# Designing an antibody Fv against a cytochrome P460 domain-containing protein

The target is a cytochrome P460 domain-containing protein from Pseudomonadota.

Target sequence: MKKIAFICLGLCVSFLAYAGGNPEQVKFPEGYKTEFKSYDTRNRVGKPQVAVLYANQVALDSLNKGKLADGSKIVMEVYKAKVSDGEPVTGSDGNYEKGKLAAIAVMEKRSDWNGIIDDSGLAGDWGFAIYNTDGKPKENGLDCASCHTPMPESDFLFSHASLVEFSK

Starting VH and VL, each numbered sequentially: VH: EVQLVQSGAEVKKPGESLKISCKGSGYDFTIGWLGWVRQMPGEGLEWLGIIHPEESITKYSPSFQGQVTISVDKSINTAYLHWSSLKASDTAMYFCARLGPLPPGGKLSEESRAPWGQGTLVTVSS VL: EIQMTQSPSTLSASVGDRVTITCRASQSTRKWRAWYQQKPGKAPKLLIYKGTYLASGVPSRFSASGSGTEFTLTISGLQPDDFATYYCQQQYYSLFAFGQGTKVEIK

Backbone model:
């Protein structure tokens, strides 16, 4: 049942590495496009996809202290790449041209998640959720946190270096 | 079919370099963490390190830090384990495997069961 | 570094027996634990991940339980196919150490 629902929603998204999570706790941050800062754009080679990353001001303000503070939020918009003749189309900045938005992944840092979200849904103090393009939760069985747990040294963020650079 | 296929057995002398490979197929090679595991003759399993193929981020076992290099070429879905100078004590079976926490279910679990490579026997003797 | 101690190192059993293998970790692994089965000349096979979840295709006679520091693999109603060596593994953040292994032999 969950596999079918995930596949139907993700026909344009081959893999939802951030699918699942805890949308009852990690809420969709309404207005993030205007209230957060876009700090990175990344190609996802082989998918092909392009991701646009946003951080709230709490995250941006706390980076010079080594770890992000409670209340930090990260949003990742996942787009399919535009494809021409079987190859992704690359813009002048080296990033893939964005096709359709496929998913919106959210990370939120709270030290009090322990006791609210099961340990298997956390990477350190980060909780996770993934949303459809309309901001409604995706319901599936994939464990978003498991890809992030091997990263304690970068506060569990793959984009930690980009965020630090942006904050300077 | 989800597979990890390793390069063939190697017979080497101490001091020689070696790079063995692990090619993934039938699943998204870039999802999750891929690792290398050593098994010395008649002994148990020892993890060497893991790599995130998309980001090329590596984590090494403290026991093996500085002794080997793990890398990936994601354009051909292949991971590598590399010694710059082999020792006789490097004689072992080496496995690549999808290590780390795995998702519980869904379409990915059917295509990305925790595959292990068939193993590469490395023999280092004078 | 977190140490993993697995016991017993060897276990003799008969078909139909209930067997239990124990791992202890020097620090809590929380739920970040796995169990593997390995037969001679073969690669290991995942049985259990994230502490208690059965991997795809693993028979329900396999189960796992315990805490973040002491945890067990149980085989209820041992079958001929289950004579093998079993390894626990922690997967706590960036630590992926294996236990020493338990060889399950026919009595």
């Amino acid at each position: 049942m969950k596999k079918i629902a995930f596949i139907c929603l993700g026909l344009c998204v081959s893999f939802l590495a951030y699918a699942g999570g805890n949308p009852e706790q990690v809420k969709f941050p309404e207005g993030y496009k205007t209230e957060f800062k876009s700090y990175d754009t990344r190609n996802r080679v082989g998918k092909p996809q392009v991701a646009v990353l946003y951080a709230n001001q709490v995250a941006l303000d706390s980076l010079n202290k080594g770890k992000l503070a409670d209340g930090s939020k990260i949003v990742m918009e996942v787009y399919k790449a535009k494809v021409s003749d079987g190859e992704p189309v690359t813009g002048s900045d080296g990033n893939y041209e964005k096709g359709k938005l496929a998913a919106i992944a959210v990370m939120e840092k709270r030290s009090d998640w322990n006791g609210i979200i099961d340990d298997s849904g956390l990477a350190g103090d980060w909780g996770f959720a993934i949303y459809n393009t309309d901001g409604k939760p995706k319901e599936n069985g994939l464990d978003c946190a498991s890809c992030h747990t091997p990263m304690p040294e970068s506060d569990f963020l793959f984009s930690h270096a980009s965020l630090v650079e942006f904050s300077k | 079919e989800v597979q990890l296929v390793q390069s063939g057995a190697e017979v080497k002398k101490p001091g020689e370099s070696l790079k063995i490979s692990c090619k993934g197929s039938g699943y998204d090679f870039t999802i999750g963490w891929l690792g290398w595991v050593r098994q010395m003759p008649g002994e148990g399993l020892e993890w060497l390190g893991i790599i995130h193929p998309e980001e090329s981020i590596t984590k090494y076992s403290p026991s093996f830090q500085g002794q080997v290099t793990i890398s990936v070429d994601k354009s051909i879905n292949t991971a590598y384990l590399h010694w710059s100078s082999l020792k006789a004590s490097d004689t072992a079976m080496y496995f690549c495997a999808r290590l780390g926490p795995l998702p519980p279910g869904g379409k990915l679990s059917e295509e990305s069961r925790a595959p292990w490579g068939q193993g590469t026997l490395v023999t280092v003797s004078s | 570094e977190i140490q993993m101690t697995q016991s017993p190192s060897t276990l003799s059993a008969s078909v139909g027996d209930r067997v239990t293998i124990t791992c202890r970790a020097s620090q809590s692994t929380r739920k970040w634990r796995a169990w593997y089965q390995q037969k001679p000349g073969k690669a290991p096979k995942l049985l259990i991940y994230k502490g208690t979840y059965l991997a795809s295709g693993v028979p329900s006679r396999f189960s796992a339980s315990g805490s973040g520091t002491e945890f067990t693999l149980t085989i209820s109603g041992l079958q001929p196919d289950d004579f093998a060596t079993y390894y626990c593994q922690q997967q706590y953040y960036s630590l992926f150490a294996f236990g020493q292994g338990t060889k399950v032999e026919i009595k």

All structures and binding effects here come from computation, not measurement.

## The CDR-H3 loop

Is predicted binding lower or higher after VH Ser109→Thr? Higher, and this becomes the working design. Neither side chain holds a target contact, so the effect may be indirect. The pose shifts, VL Ser94 gains a hydrogen bond to the backbone of target Pro150, and VH Ile57 leaves target Met151.

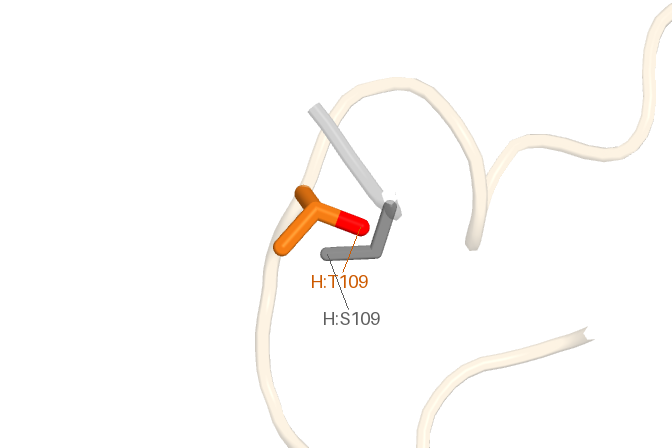
VH Ser109→Thr, with the old binder laid onto the new pose, the old side chain gray, the new one orange and no target residue (blue elsewhere) close enough to draw. Dashes in these pictures mark polar contacts in a single prediction; the description keeps to bonds found in a majority of the models.

What is the computed outcome of VH Pro101→Asp? A reduction, so Pro101 stays. Proline grazes target Asp143, whereas aspartate puts a negative charge beside that acidic residue. Repulsion is the likely cause.

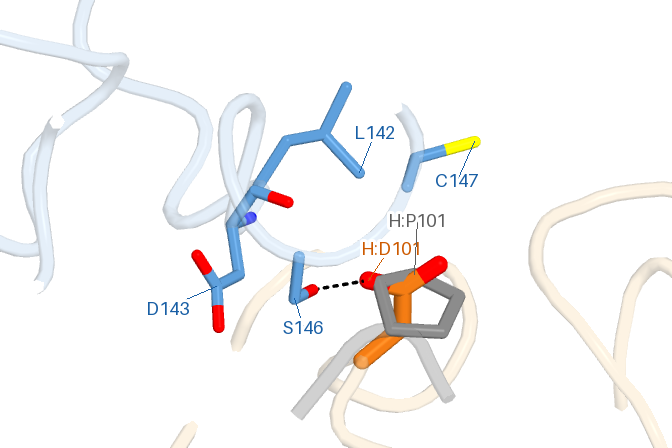
VH Pro101→Asp with target Leu142, Asp143, Ser146 and Cys147.

## Around target Pro150 and Lys47

In which direction do VH Ile31→Tyr, VL Tyr93→Val and VL Ser94→Arg push predicted binding? Downward, and none is kept. VH Tyr31 improves on isoleucine's glancing contacts, packing against target Leu142 and Cys147 and hydrogen bonding to the Asp143 backbone. However, VL Val93 retains only target Pro152, losing Gly124, Thr149 and Phe156, while VL Arg94 gives up serine's hold on target Pro150. The VL losses may outweigh the VH gain.

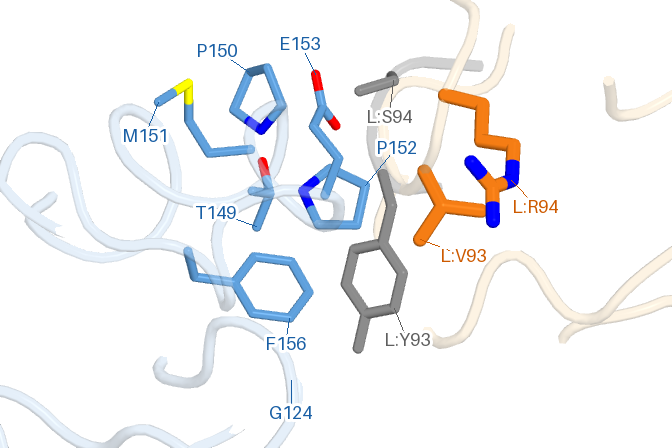
VL Tyr93→Val and Ser94→Arg with target Gly124, Thr149 to Glu153, and Phe156.

Is modelled binding lower or higher after VH Ile50→Ala? Lower, so Ile50 remains. Isoleucine rests against the ring of target Pro150, which alanine seems too short to reach. New backbone hydrogen bonds elsewhere do not compensate.

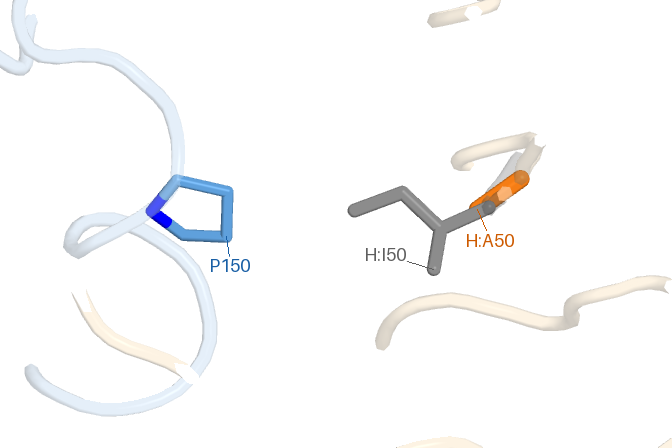
VH Ile50→Ala with target Pro150.

What is the predicted outcome of VH Asp28→Met, Ile31→Ser and Leu102→Val? A large reduction, and the set is dropped. Methionine lies against target Lys47 but cannot form aspartate's salt bridge. VH position 31 still only brushes the target, and 102 stays clear. The pose also shifts, costing contacts with target Pro150 and Ser120, so the salt bridge may be only part of the explanation.

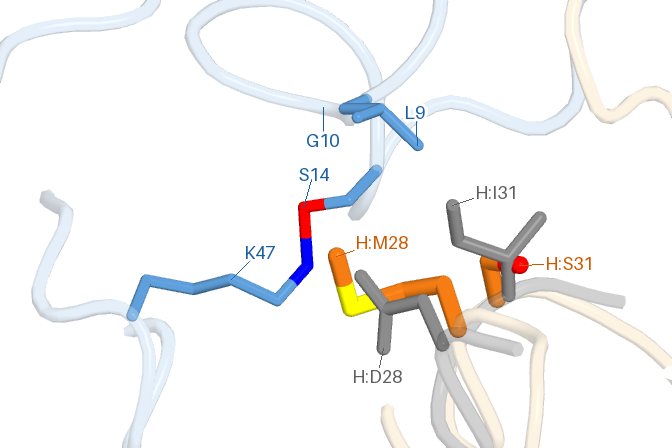
VH Asp28→Met and Ile31→Ser, with the old binder laid onto the new pose, and target Leu9, Gly10, Ser14 and Lys47.

## The VL loops and neighbouring CDR-H3

In which direction does VL Tyr93→Trp push computed binding? Downward, leaving the working design unchanged. Tyrosine hydrogen bonds to the backbone of target Gly124 and sits against Thr149, Pro152 and Phe156. Tryptophan keeps none of this, perhaps because its larger ring fits poorly.

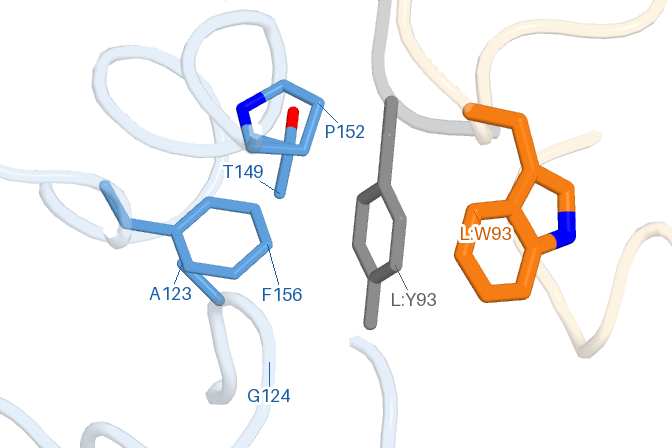
VL Tyr93→Trp with target Ala123, Gly124, Thr149, Pro152 and Phe156.

Is predicted binding lower or higher after VH Pro104→Val, VL Lys50→Ala and VL Tyr53→Gln? Much lower, and all are discarded. VL Lys50 forms a salt bridge with target Asp143 and a hydrogen bond to the Ser120 backbone, neither possible for alanine's methyl group. The other replacements remove only faint contacts, making the lysine the likeliest loss to matter, though it is not tested alone.

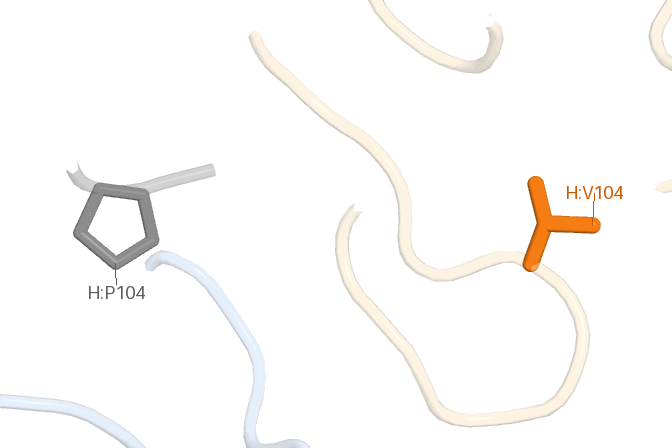
VH Pro104→Val, with the old binder laid onto the new pose and no target residue close enough to draw.

What is the modelled outcome of VH Gly100→Pro, VL Thr29→Ser and VL Tyr93→Gly? An improvement, and all enter the working design. VH Pro100 just reaches target Ser146, and VL position 29 remains out of contact. VL Gly93 trades tyrosine's packing and hydrogen bond for light contact with target Thr149, Pro150 and Pro152. Meanwhile, VL Gln91 gains a hydrogen bond to target Thr149, VH Ile57 regains Met151, and VL Ser94 loses its bond to the Pro150 backbone. Proline may stiffen CDR-H3 while glycine lets CDR-L3 settle, but their contributions cannot be separated.

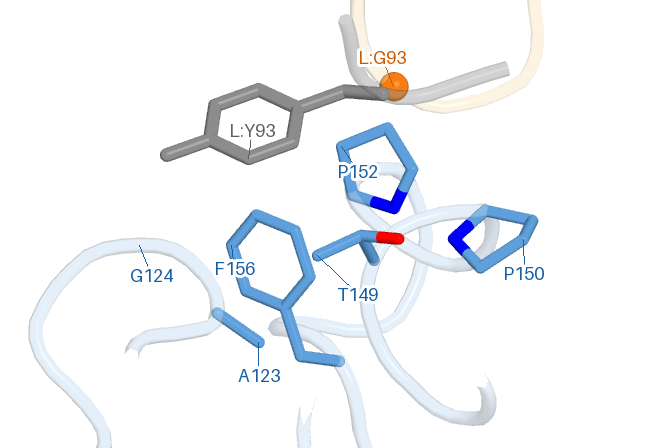
VL Tyr93→Gly with target Ala123, Gly124, Thr149, Pro150, Pro152 and Phe156.

In which direction does VL Phe96→Tyr push predicted binding? Downward, so Phe96 is retained. Phenylalanine has no stable target contact in the working design, and tyrosine merely skims target Pro150. The contacts do not explain the decline.

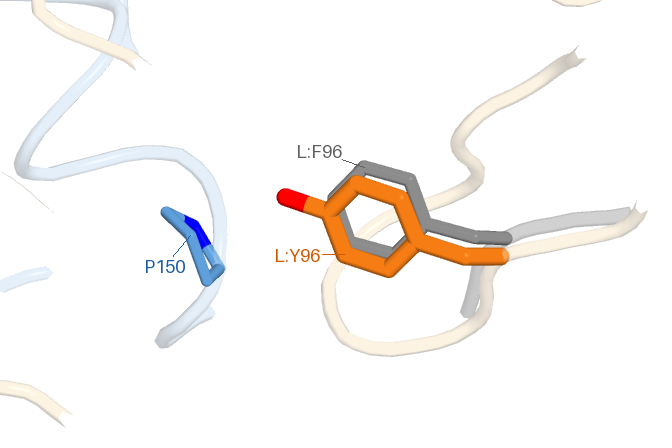
VL Phe96→Tyr with target Pro150.

## CDR-H2, CDR-H3 and CDR-L3

Is computed binding lower or higher after VH Ile57→Val, Pro101→Gln and Leu108→Pro? Neither; it is essentially the same, and the working design stands. Valine preserves isoleucine's hydrophobic contact with target Met151 and Phe158, while VH position 108 stays uninvolved. Glutamine reaches target Asp143 without the like charge that aspartate brought.

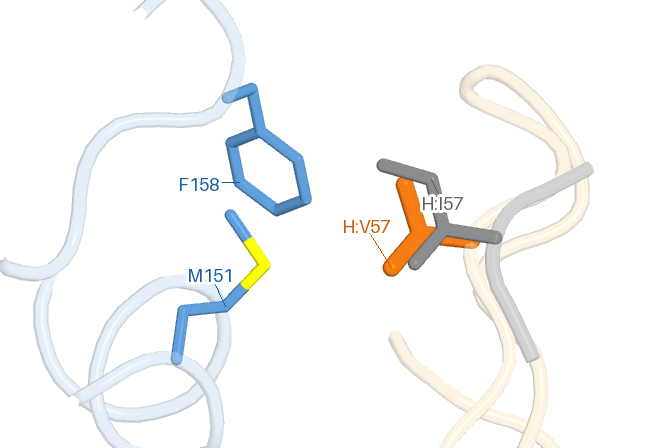
VH Ile57→Val with target Met151 and Phe158.

What is the predicted outcome of VL Ser94→Gly? A large reduction, so serine stays. In the working design it nestles against target Pro150 and hydrogen bonds to Glu153, whereas glycine only grazes Thr149 and Pro150. VH contacts with target Met151 and Tyr18 also disappear. Besides removing the side chain, a glycine next to VL Gly93 may leave the loop too flexible.

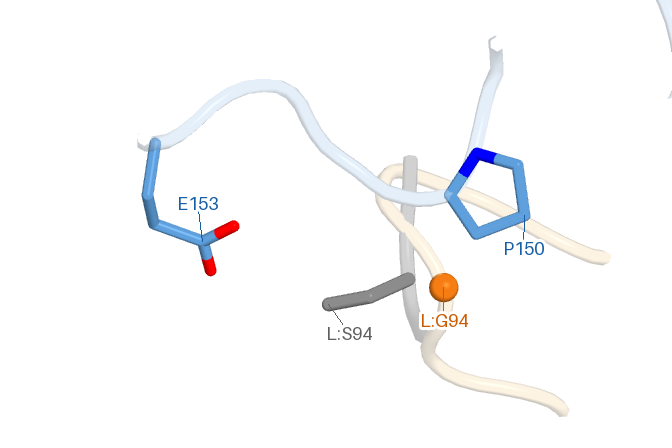
VL Ser94→Gly with target Pro150 and Glu153.

In which direction does VL Tyr92→Asp push modelled binding? Nowhere; it stays about level, and the replacement is not adopted. Neither residue engages the target. VL Lys50 gains a hydrogen bond to target Ser146, while VL Gln91 and Ser94 lose theirs to Thr149 and Glu153. Serine's value therefore probably goes beyond that bond.

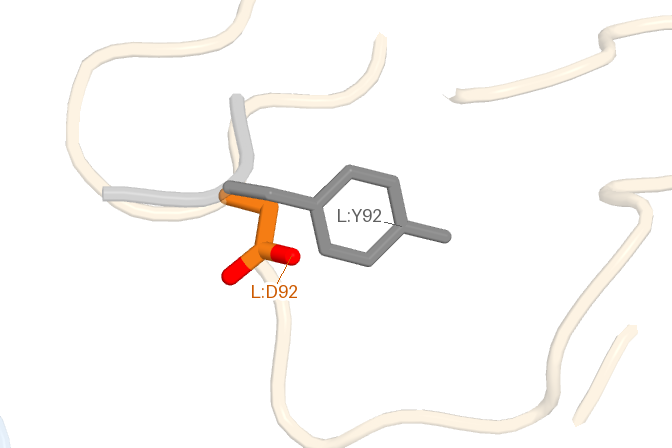
VL Tyr92→Asp, with no target residue close enough to draw.

Is predicted binding lower or higher after VH Gly32→Leu, Ile57→Glu and Glu111→Ser? About the same, so none is carried forward. Leucine loses glycine's slight contact with target Cys147, and VH position 111 makes none either way. Glutamate keeps target Met151 but loses Phe158. New packing by VH Pro100 and Leu102 may offset this.

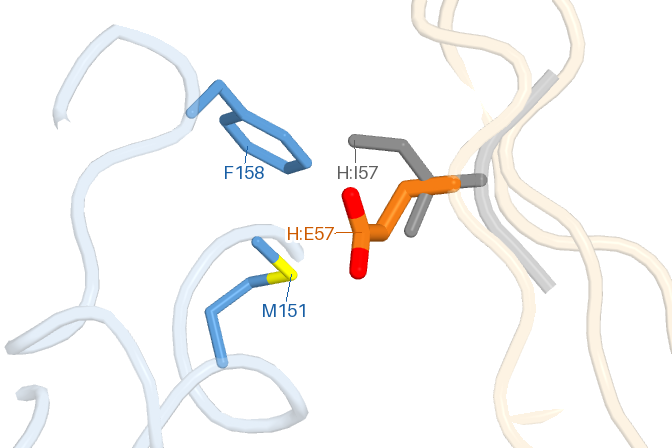
VH Ile57→Glu with target Met151 and Phe158.

What is the computed outcome of VH Pro101→Gln, Pro103→Lys and Ser112→Val? No meaningful shift, and the working design is kept. None of the original residues has a lasting target contact. Glutamine again meets target Asp143, lysine brushes Ala19, and valine stays clear. The loop gains backbone hydrogen bonds to target Gly141 and Ala19 but loses Tyr18, apparently an even trade.

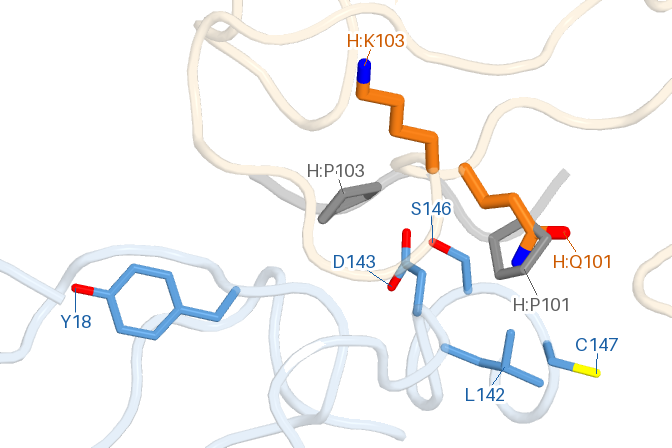
VH Pro101→Gln and Pro103→Lys with target Tyr18, Leu142, Asp143, Ser146 and Cys147.

## The charged residues and nearby packing

In which direction do VH Asp28→Asn, Lys59→Pro and Glu111→Asp push predicted binding? Sharply downward, and all are set aside. Neutral asparagine gives up the salt bridge to target Lys47, and proline gives up the one to target Glu153. VH position 111 remains out of contact. The lost charge pairs probably account for the fall, in unknown proportions.

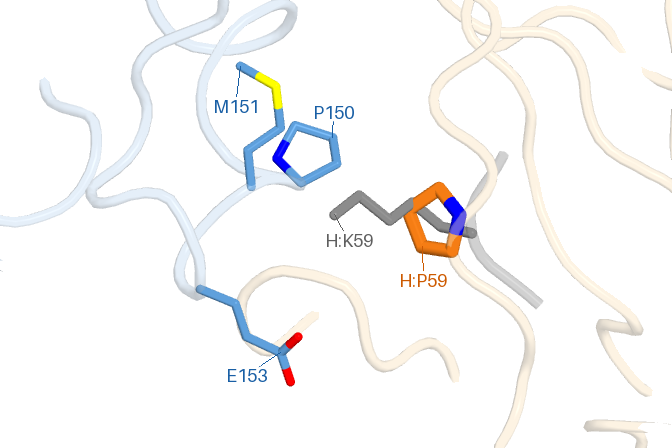
VH Lys59→Pro with target Pro150, Met151 and Glu153.

Is modelled binding lower or higher after VH Asp28→Glu, VH Leu102→Val and VL Trp32→Phe? Lower, so the working design holds. Glutamate keeps the charge and touches target Lys47, yet the salt bridge is lost, suggesting that length matters too. Valine adds only a faint contact with target Asp143. Tryptophan's broad ring covers target Ser120, Ala145, Ser146 and Thr149, and the smaller phenylalanine holds none of them. Either loss could contribute.

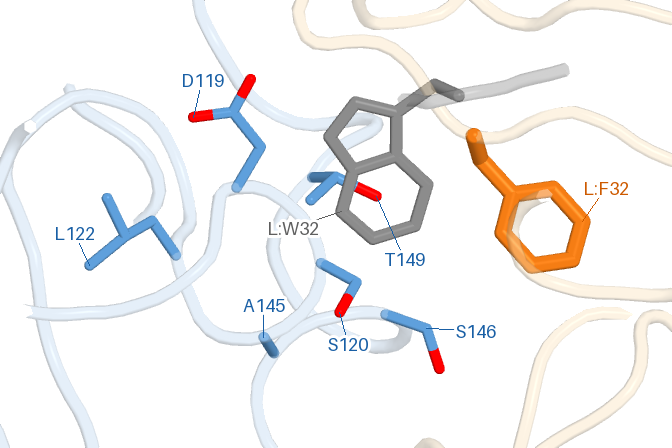
VL Trp32→Phe with target Asp119, Ser120, Leu122, Ala145, Ser146 and Thr149.

What is the predicted outcome of VH Ile50→Leu, VL Arg30→Ile and VL Gln91→Tyr? No meaningful shift, and they are not kept. Leucine loosens the contact with target Pro150, isoleucine loses arginine's salt bridge to Asp119, and tyrosine loses glutamine's hydrogen bond to Thr149. In the shifted pose, VH Lys59 and Pro100 pick up target Pro150, which may compensate.

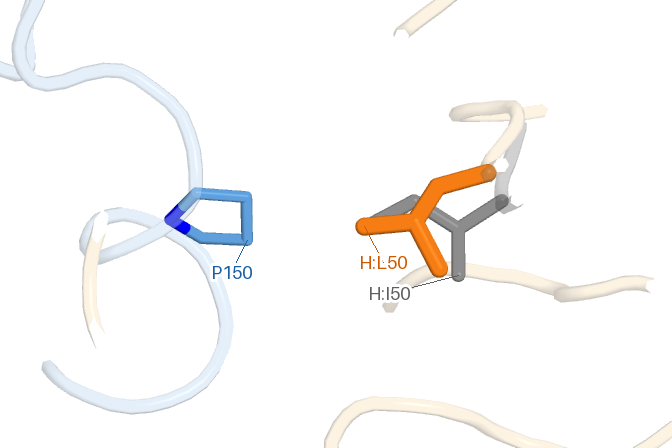
VH Ile50→Leu with target Pro150.

## What this target wants from a binder

The best design carries VH Gly100→Pro, VH Ser109→Thr, VL Thr29→Ser and VL Tyr93→Gly. It is predicted to bind far better than the start, with a confidently modelled interface.

Final sequences: VH: EVQLVQSGAEVKKPGESLKISCKGSGYDFTIGWLGWVRQMPGEGLEWLGIIHPEESITKYSPSFQGQVTISVDKSINTAYLHWSSLKASDTAMYFCARLPPLPPGGKLTEESRAPWGQGTLVTVSS VL: EIQMTQSPSTLSASVGDRVTITCRASQSSRKWRAWYQQKPGKAPKLLIYKGTYLASGVPSRFSASGSGTEFTLTISGLQPDDFATYYCQQQYGSLFAFGQGTKVEIK

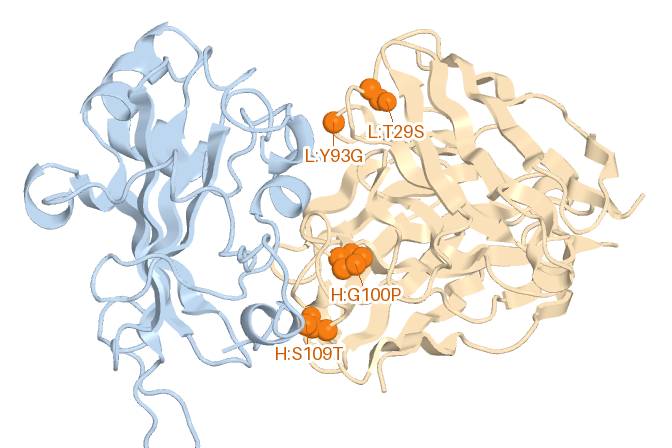
The whole final complex, with the target pale blue, the binder pale orange and side chains that differ from the start as orange spheres.

The predictions favor hydrophobic cover for target Cys147, Pro150, Met151 and Phe158. VH Trp33, never varied, spans this patch, supported by VH Ile50, His52 and Ile57. VH position 50 appears to need more bulk than alanine, while 57 is more tolerant. VL Trp32 supplies a broad ring over target Ser120, Ala145, Ser146 and Thr149.

Around this core, they favor complementary charges: VH Asp28 for target Lys47, VH Lys59 for target Glu153 and VL Lys50 for target Asp143, although these were only changed alongside other replacements. VH Glu55 with target Arg42 and VL Lys31 with target Asp118 are untested pairs, and VL Arg30 with target Asp119 looks more dispensable.

In CDR-L3, the predictions favor serine at VL 94, against target Pro150 and Glu153, and phenylalanine over tyrosine at 96. Glycine at 93 does well in combination with VH Pro100 and VL Ser29. They argue against tryptophan at VL 93, glycine at VL 94, a negative charge at VH 101 beside target Asp143, and giving up the salt bridges to target Lys47, Asp143 and Glu153.